Q: The target is the phage XkdN-like protein: MTEEKKTNEELLAVEGDVLRGLLGLYEDNQEDTTTIEIARKGKVYITFDIRGLSEKQYNDLQDMATKFKNAKNLGGVKVAEETNVTKFRSLLIYHATVEEDRKRIWNDREAWKALNVLNGPDLIDKILKAGEKSAIIDKIDELSGYGMESSDLIKNLSEQEAN

The starting minibinder is: SSMTFSDAISAEFFRIAANKLLLKVADELGGKNLKKLQKIAKNIAEAKTVEEILEYMREIKALQ

A: All structures and binding changes here are computational predictions, not observations.

Q: In the first round, does the L23M and D27T variant bind more strongly than the starting design?

A: No, it is predicted to be weaker. Both positions still hydrogen-bond to target Asn73, but Met23 lies against target Ala71 and Val79 instead of Leu74, which also loses contact with binder Leu37. Uncovering Leu74 may be the cost, though neither substitution can be blamed alone.

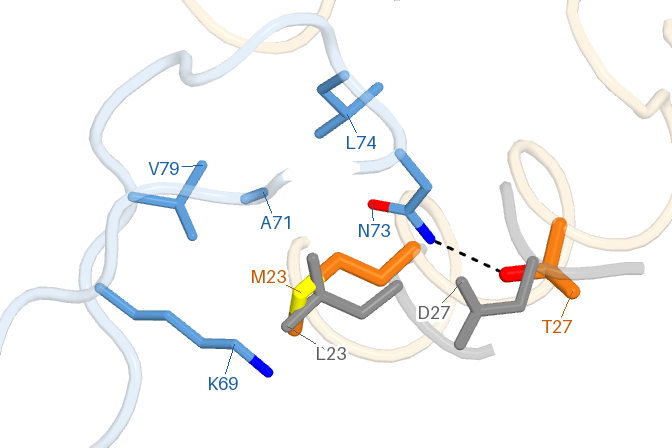
L23M and D27T near target Ala71, Asn73, Leu74 and Val79, with old side chains gray, new ones orange and target residues blue. Each close-up shows one of several predicted models, with close polar atoms joined by dashes; the text follows the consensus of the predictions, so the two can differ.

Q: Would you keep F5Y or drop it?

A: Keep it; predicted binding improves. In the binder's first helix, Tyr5 retains phenylalanine's contacts with target Leu92 and Ile137 and its backbone hydrogen bond to Asp141. It trades packing against Tyr58, Ile140, Asp141 and Tyr146 for Phe88 and Arg89, perhaps a better seat for the ring.

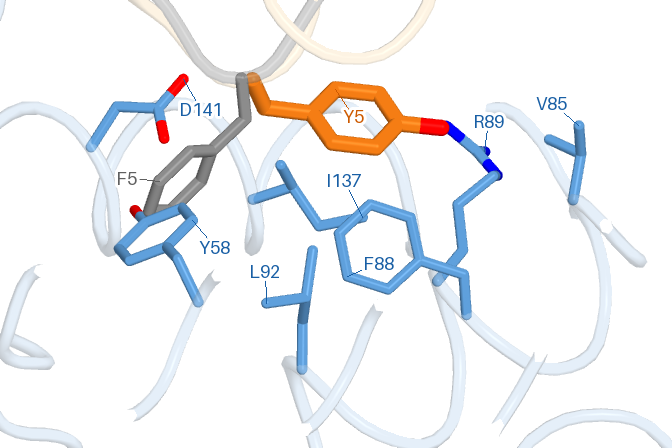
F5Y among target Phe88, Arg89, Leu92 and Ile137.

Q: With Tyr5 in place, does L23T favour or disfavour binding?

A: It disfavours binding in the model. The backbone hydrogen bond to target Asn73 survives, but the shorter threonine misses Leu74, again suggesting that this hydrophobic contact matters.

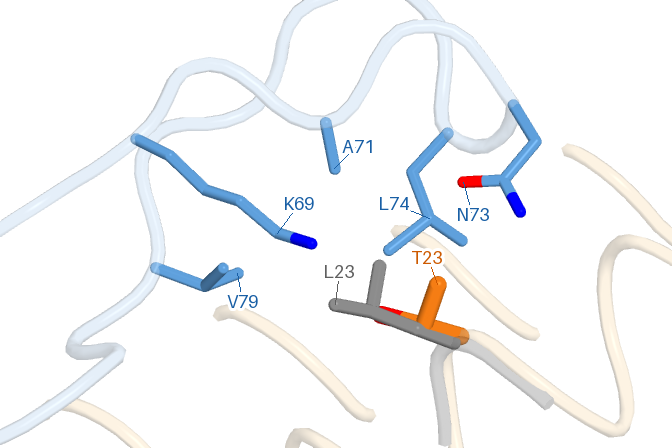
L23T beside target Asn73 and Leu74.

Q: Can you tell me whether Y5R damages the interface?

A: Yes, binding is expected to suffer. Arginine forms a salt bridge with target Asp141 but leaves Leu92 and Ile137, while binder Ile9 loses target Phe88. The charge pair apparently cannot repay the lost nonpolar packing.

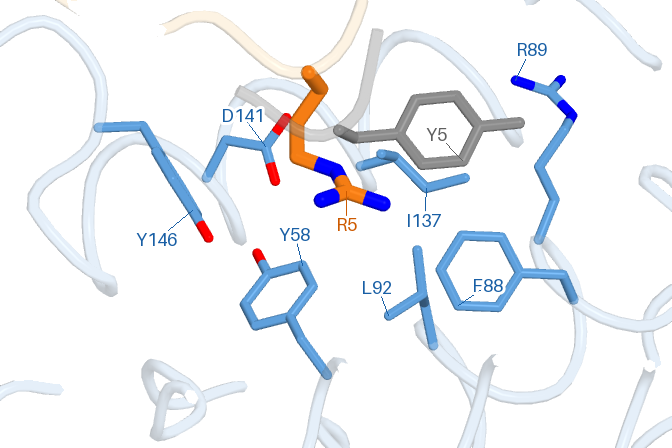
Y5R near target Leu92, Ile137 and Asp141.

Q: Is the R15F variant a stronger binder than the best design so far?

A: No, it is predicted to be far weaker. Binder Arg15 only grazes target Ala80, and the variant cannot be placed reliably, so the contacts leave this unexplained.

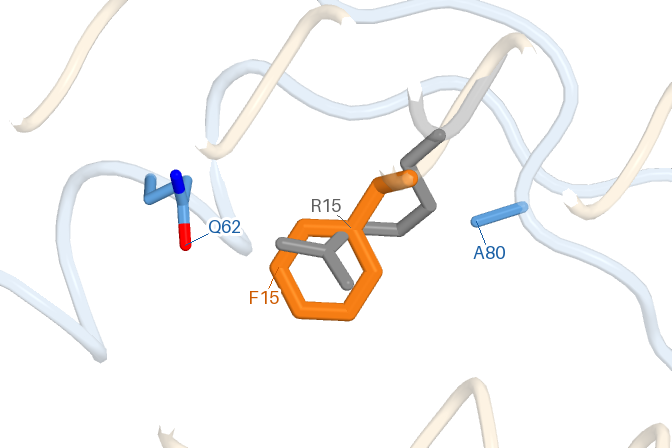
R15F with target Gln62 and Ala80.

Q: Would you keep or drop A26H?

A: Drop it; computed binding falls sharply. Binder Ala26 nestles against the target loop at Asn73 and Leu74. A ring may not fit there, although the variant's binding geometry is uncertain.

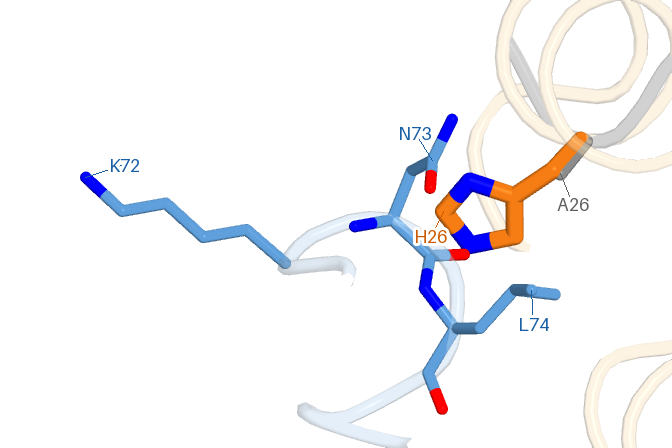
A26H laid onto the earlier design's pose, beside target Asn73 and Leu74.

Q: Comment on whether I16H favours binding.

A: It strongly disfavours predicted binding. Midway along the first helix, Ile16 rests on target Glu81 and Glu82. Histidine adds Ala80 and a hydrogen bond to Thr83, but binder Glu12 and Met3 lose their packing against target Thr83 and Tyr146, respectively. A polar ring may unsettle the interface despite touching more of it.

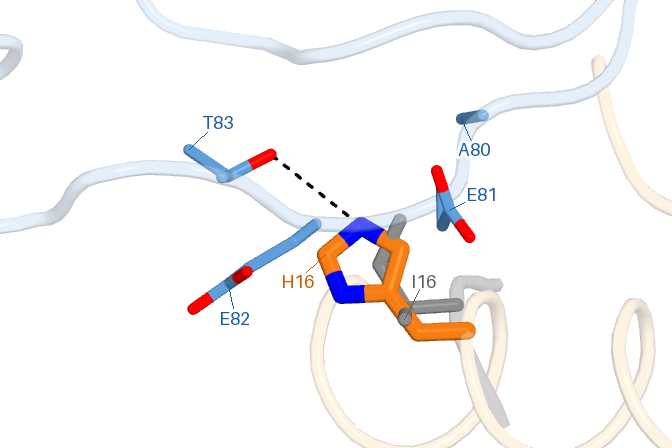
I16H along target Ala80, Glu81, Glu82 and Thr83.

Q: Does A26Y damage the interface?

A: Yes, modelled binding suffers badly. No dependable bound structure emerges, but as with histidine, alanine's spot against target Asn73 and Leu74 seems too tight for a ring.

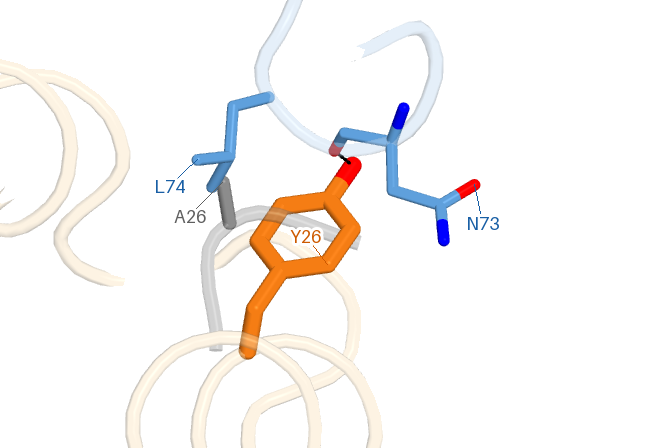
A26Y beside target Asn73 and Leu74.

Q: Do T4S and A8M together make a stronger binder?

A: Yes, stronger by prediction, and both carry forward. Where binder Ala8 merely brushes target Gln62, Met8 reaches Tyr58, Asn59, Gln62 and Phe88. Binder Ser4 also settles against target Tyr146, which threonine hardly meets. Flexible methionine plausibly fills space beside the aromatic rings, but this round doesn't separate the substitutions.

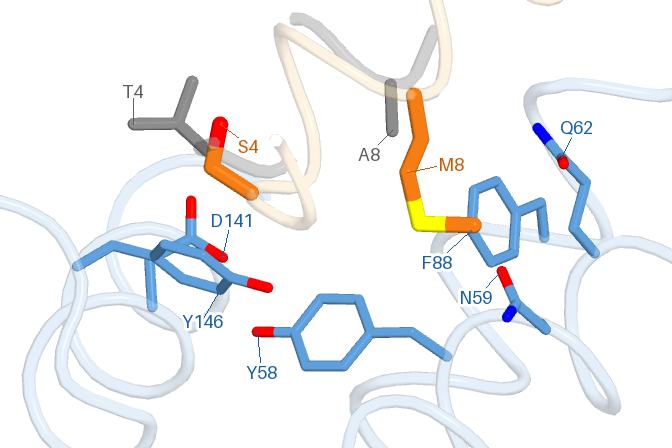
T4S and A8M with target Tyr58, Gln62, Phe88 and Tyr146.

Q: Would you keep N19K?

A: Drop it; predicted binding is much worse. Binder Asn19 touches target Val79 and hydrogen-bonds to the backbone of Ala80. A long, charged lysine probably cannot reproduce that fit, though there is no trustworthy pose to confirm it.

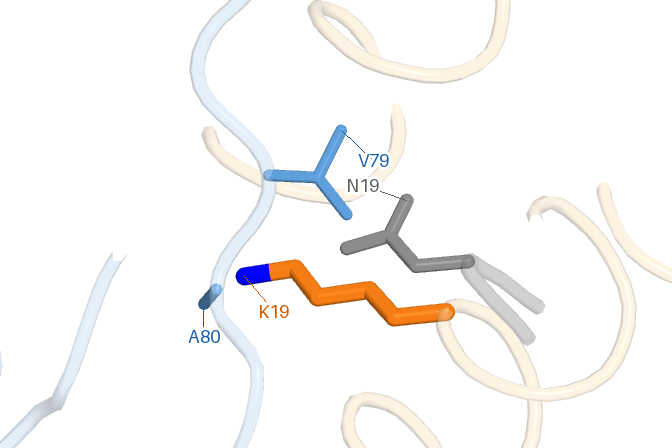
N19K near target Val79 and Ala80.

Q: Does L37I favour or disfavour binding?

A: It disfavours computed binding. From the binder's second helix, Leu37 presses on target Leu74, which isoleucine scarcely reaches. Binder Ala26 and Glu12 also lose packing against target Leu74 and Gln62, respectively, so branching nearer the backbone may disturb the wider fit.

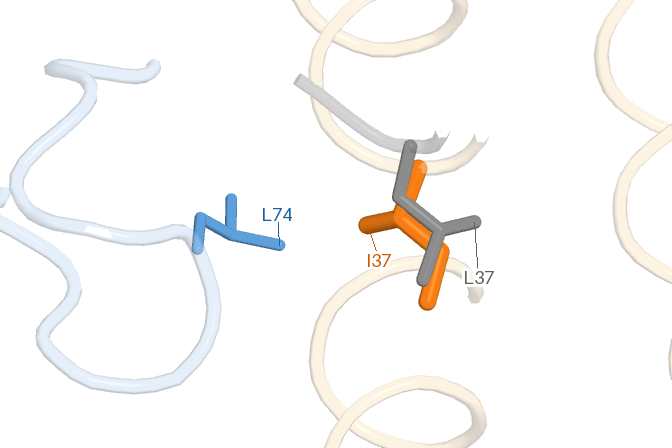
L37I beside target Leu74.

Q: Can you say whether M3L harms the interface?

A: No harm is predicted; binding holds, and the design stays with Met3. Leucine makes no lasting target contact, so the backbone hydrogen bond between this binder loop position and target Tyr146 looks dispensable.

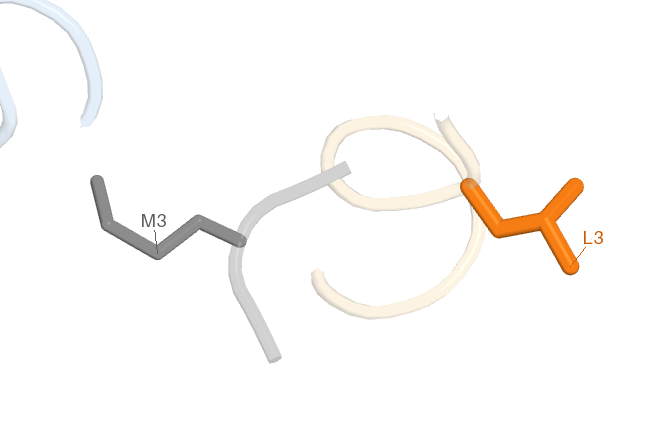
M3L, with the old binder laid onto the new pose.

Q: Is the E12Q variant stronger than the best design so far?

A: Yes, it is predicted to be stronger, and it takes over. Binder Gln12 preserves glutamate's hydrogen bond to target Thr83 and adds others to Gln62 and Thr66. An amide both donates and accepts hydrogen bonds, which likely suits this neutral polar patch better than a carboxylate.

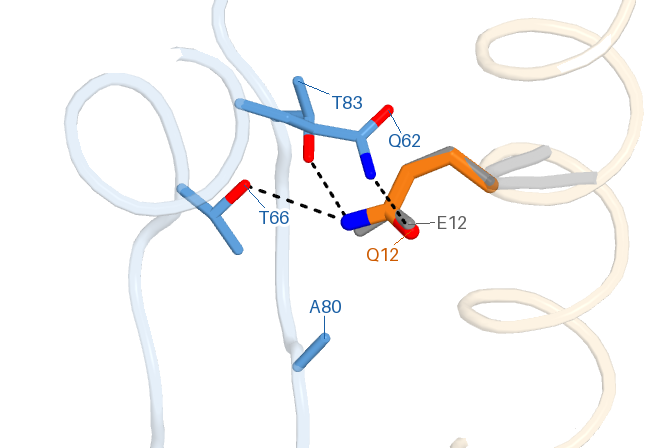
E12Q among target Gln62, Thr66 and Thr83.

Q: Would you keep or drop I9E?

A: Either way; modelled binding hardly shifts, so Ile9 stays. Glutamate gives up packing against target Phe88, and binder Gln12 loses its hydrogen bond to target Gln62. Neither contact appears essential.

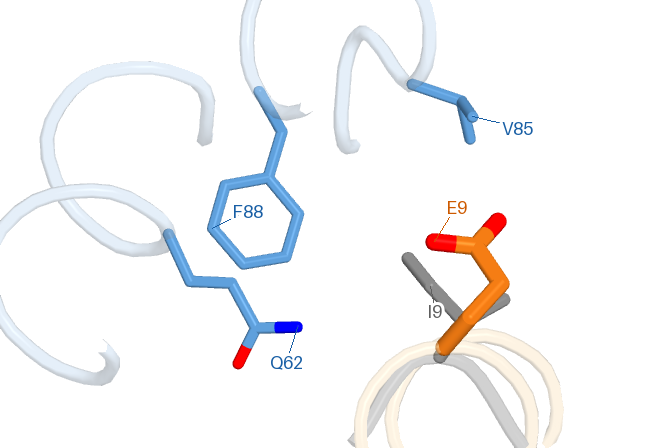
I9E near target Gln62, Val85 and Phe88.

Q: Comment on whether Y5H favours or disfavours binding.

A: It does neither in the prediction, and Tyr5 remains. Histidine loses target Phe88 and Arg89 but holds Leu92 and Ile137, and an added hydrogen bond to Asp141 may compensate.

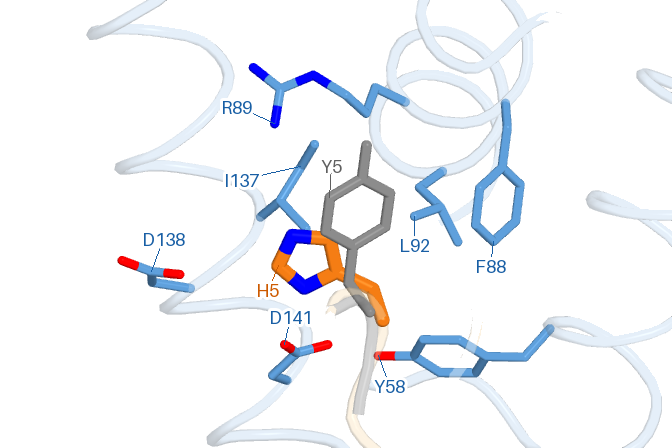
Y5H with target Phe88, Leu92, Ile137 and Asp141.

Q: Does going back with Y5F damage the interface?

A: No, binding is expected to hold, and the design is left unchanged. Phenylalanine now matches tyrosine's contacts with target Phe88, Arg89, Leu92 and Ile137. The gain in round two may therefore reflect how the ring sits, which in this later design seems not to require the hydroxyl.

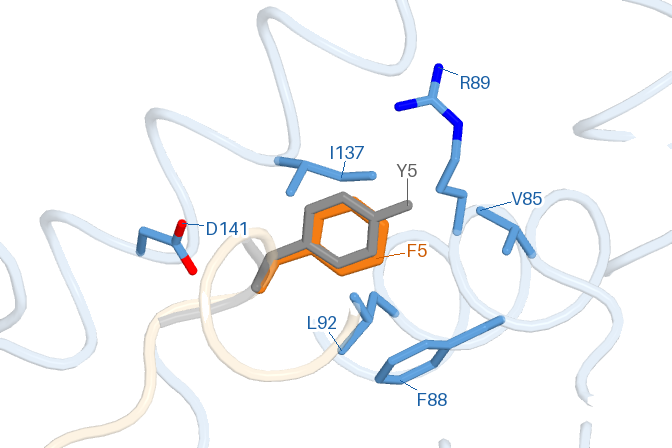
Y5F among target Phe88, Arg89, Leu92 and Ile137.

Q: With Gln12 now in the binder, does M3L strengthen binding?

A: No, predicted binding is equivalent, so Met3 stays. Here it lies against target Asp138 and Asp141, while leucine again finds no stable partner. Such shifting contacts suggest a loosely held end.

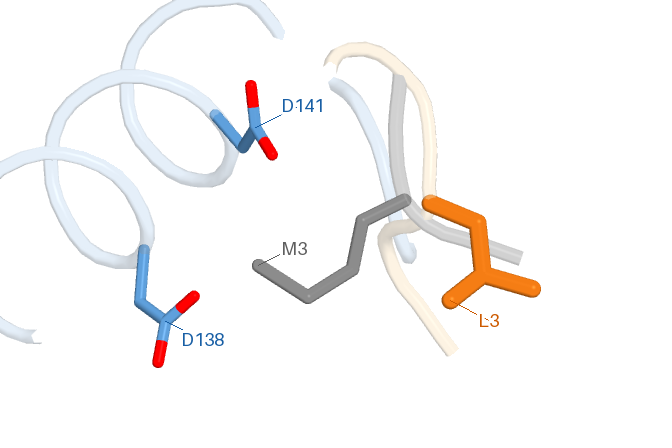
M3L near target Asp138 and Asp141.

Q: Would you keep the pair K20R and L37D?

A: Either way; computed binding is about the same, and the pair isn't adopted. Binder Lys20 only skims target Glu81, and arginine has no persistent contact. Binder Asp37 still meets target Leu74, though binder Ala26 loses both Asn73 and Leu74. The contacts don't readily explain why a charge is tolerated here, and the two substitutions could offset each other.

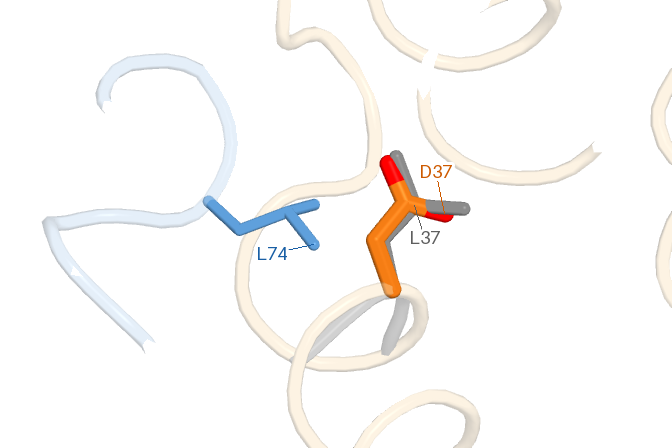
L37D beside target Leu74.

Q: Which design is best overall?

A: The one carrying T4S, F5Y, A8M and E12Q: SSMSYSDMISAQFFRIAANKLLLKVADELGGKNLKKLQKIAKNIAEAKTVEEILEYMREIKALQ

It is predicted to bind far better than the starting design, with a confidently modelled interface.

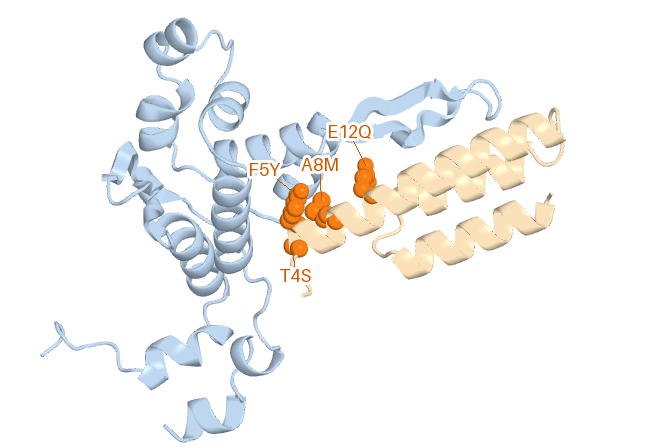
The final complex, with the target pale blue, the binder pale orange and side chains that differ from the start as orange spheres.

Q: What does this target want from a binder?

A: The predictions favour a ring at binder position 5 against target Leu92 and Ile137. Tyrosine, phenylalanine and histidine all serve in the final setting, whereas arginine fares worse in an earlier one. They also favour glutamine at 12 for the polar patch around target Thr66 and Thr83 and, as a pair, serine at 4 beside target Tyr146 with methionine at 8 reaching target Tyr58 and Phe88.

Further along the binder, they favour retaining nonpolar Ile16, the short amide of Asn19 against the target backbone, and Arg15, whose role is unclear. Target Leu74 is surrounded by binder Leu22, Leu23, Ala26, Leu34, Leu37 and Gln38. Around it, avoid rings at 26, threonine at 23 and isoleucine at 37. Binder positions 3 and 9 look more forgiving, at least for the substitutions tried.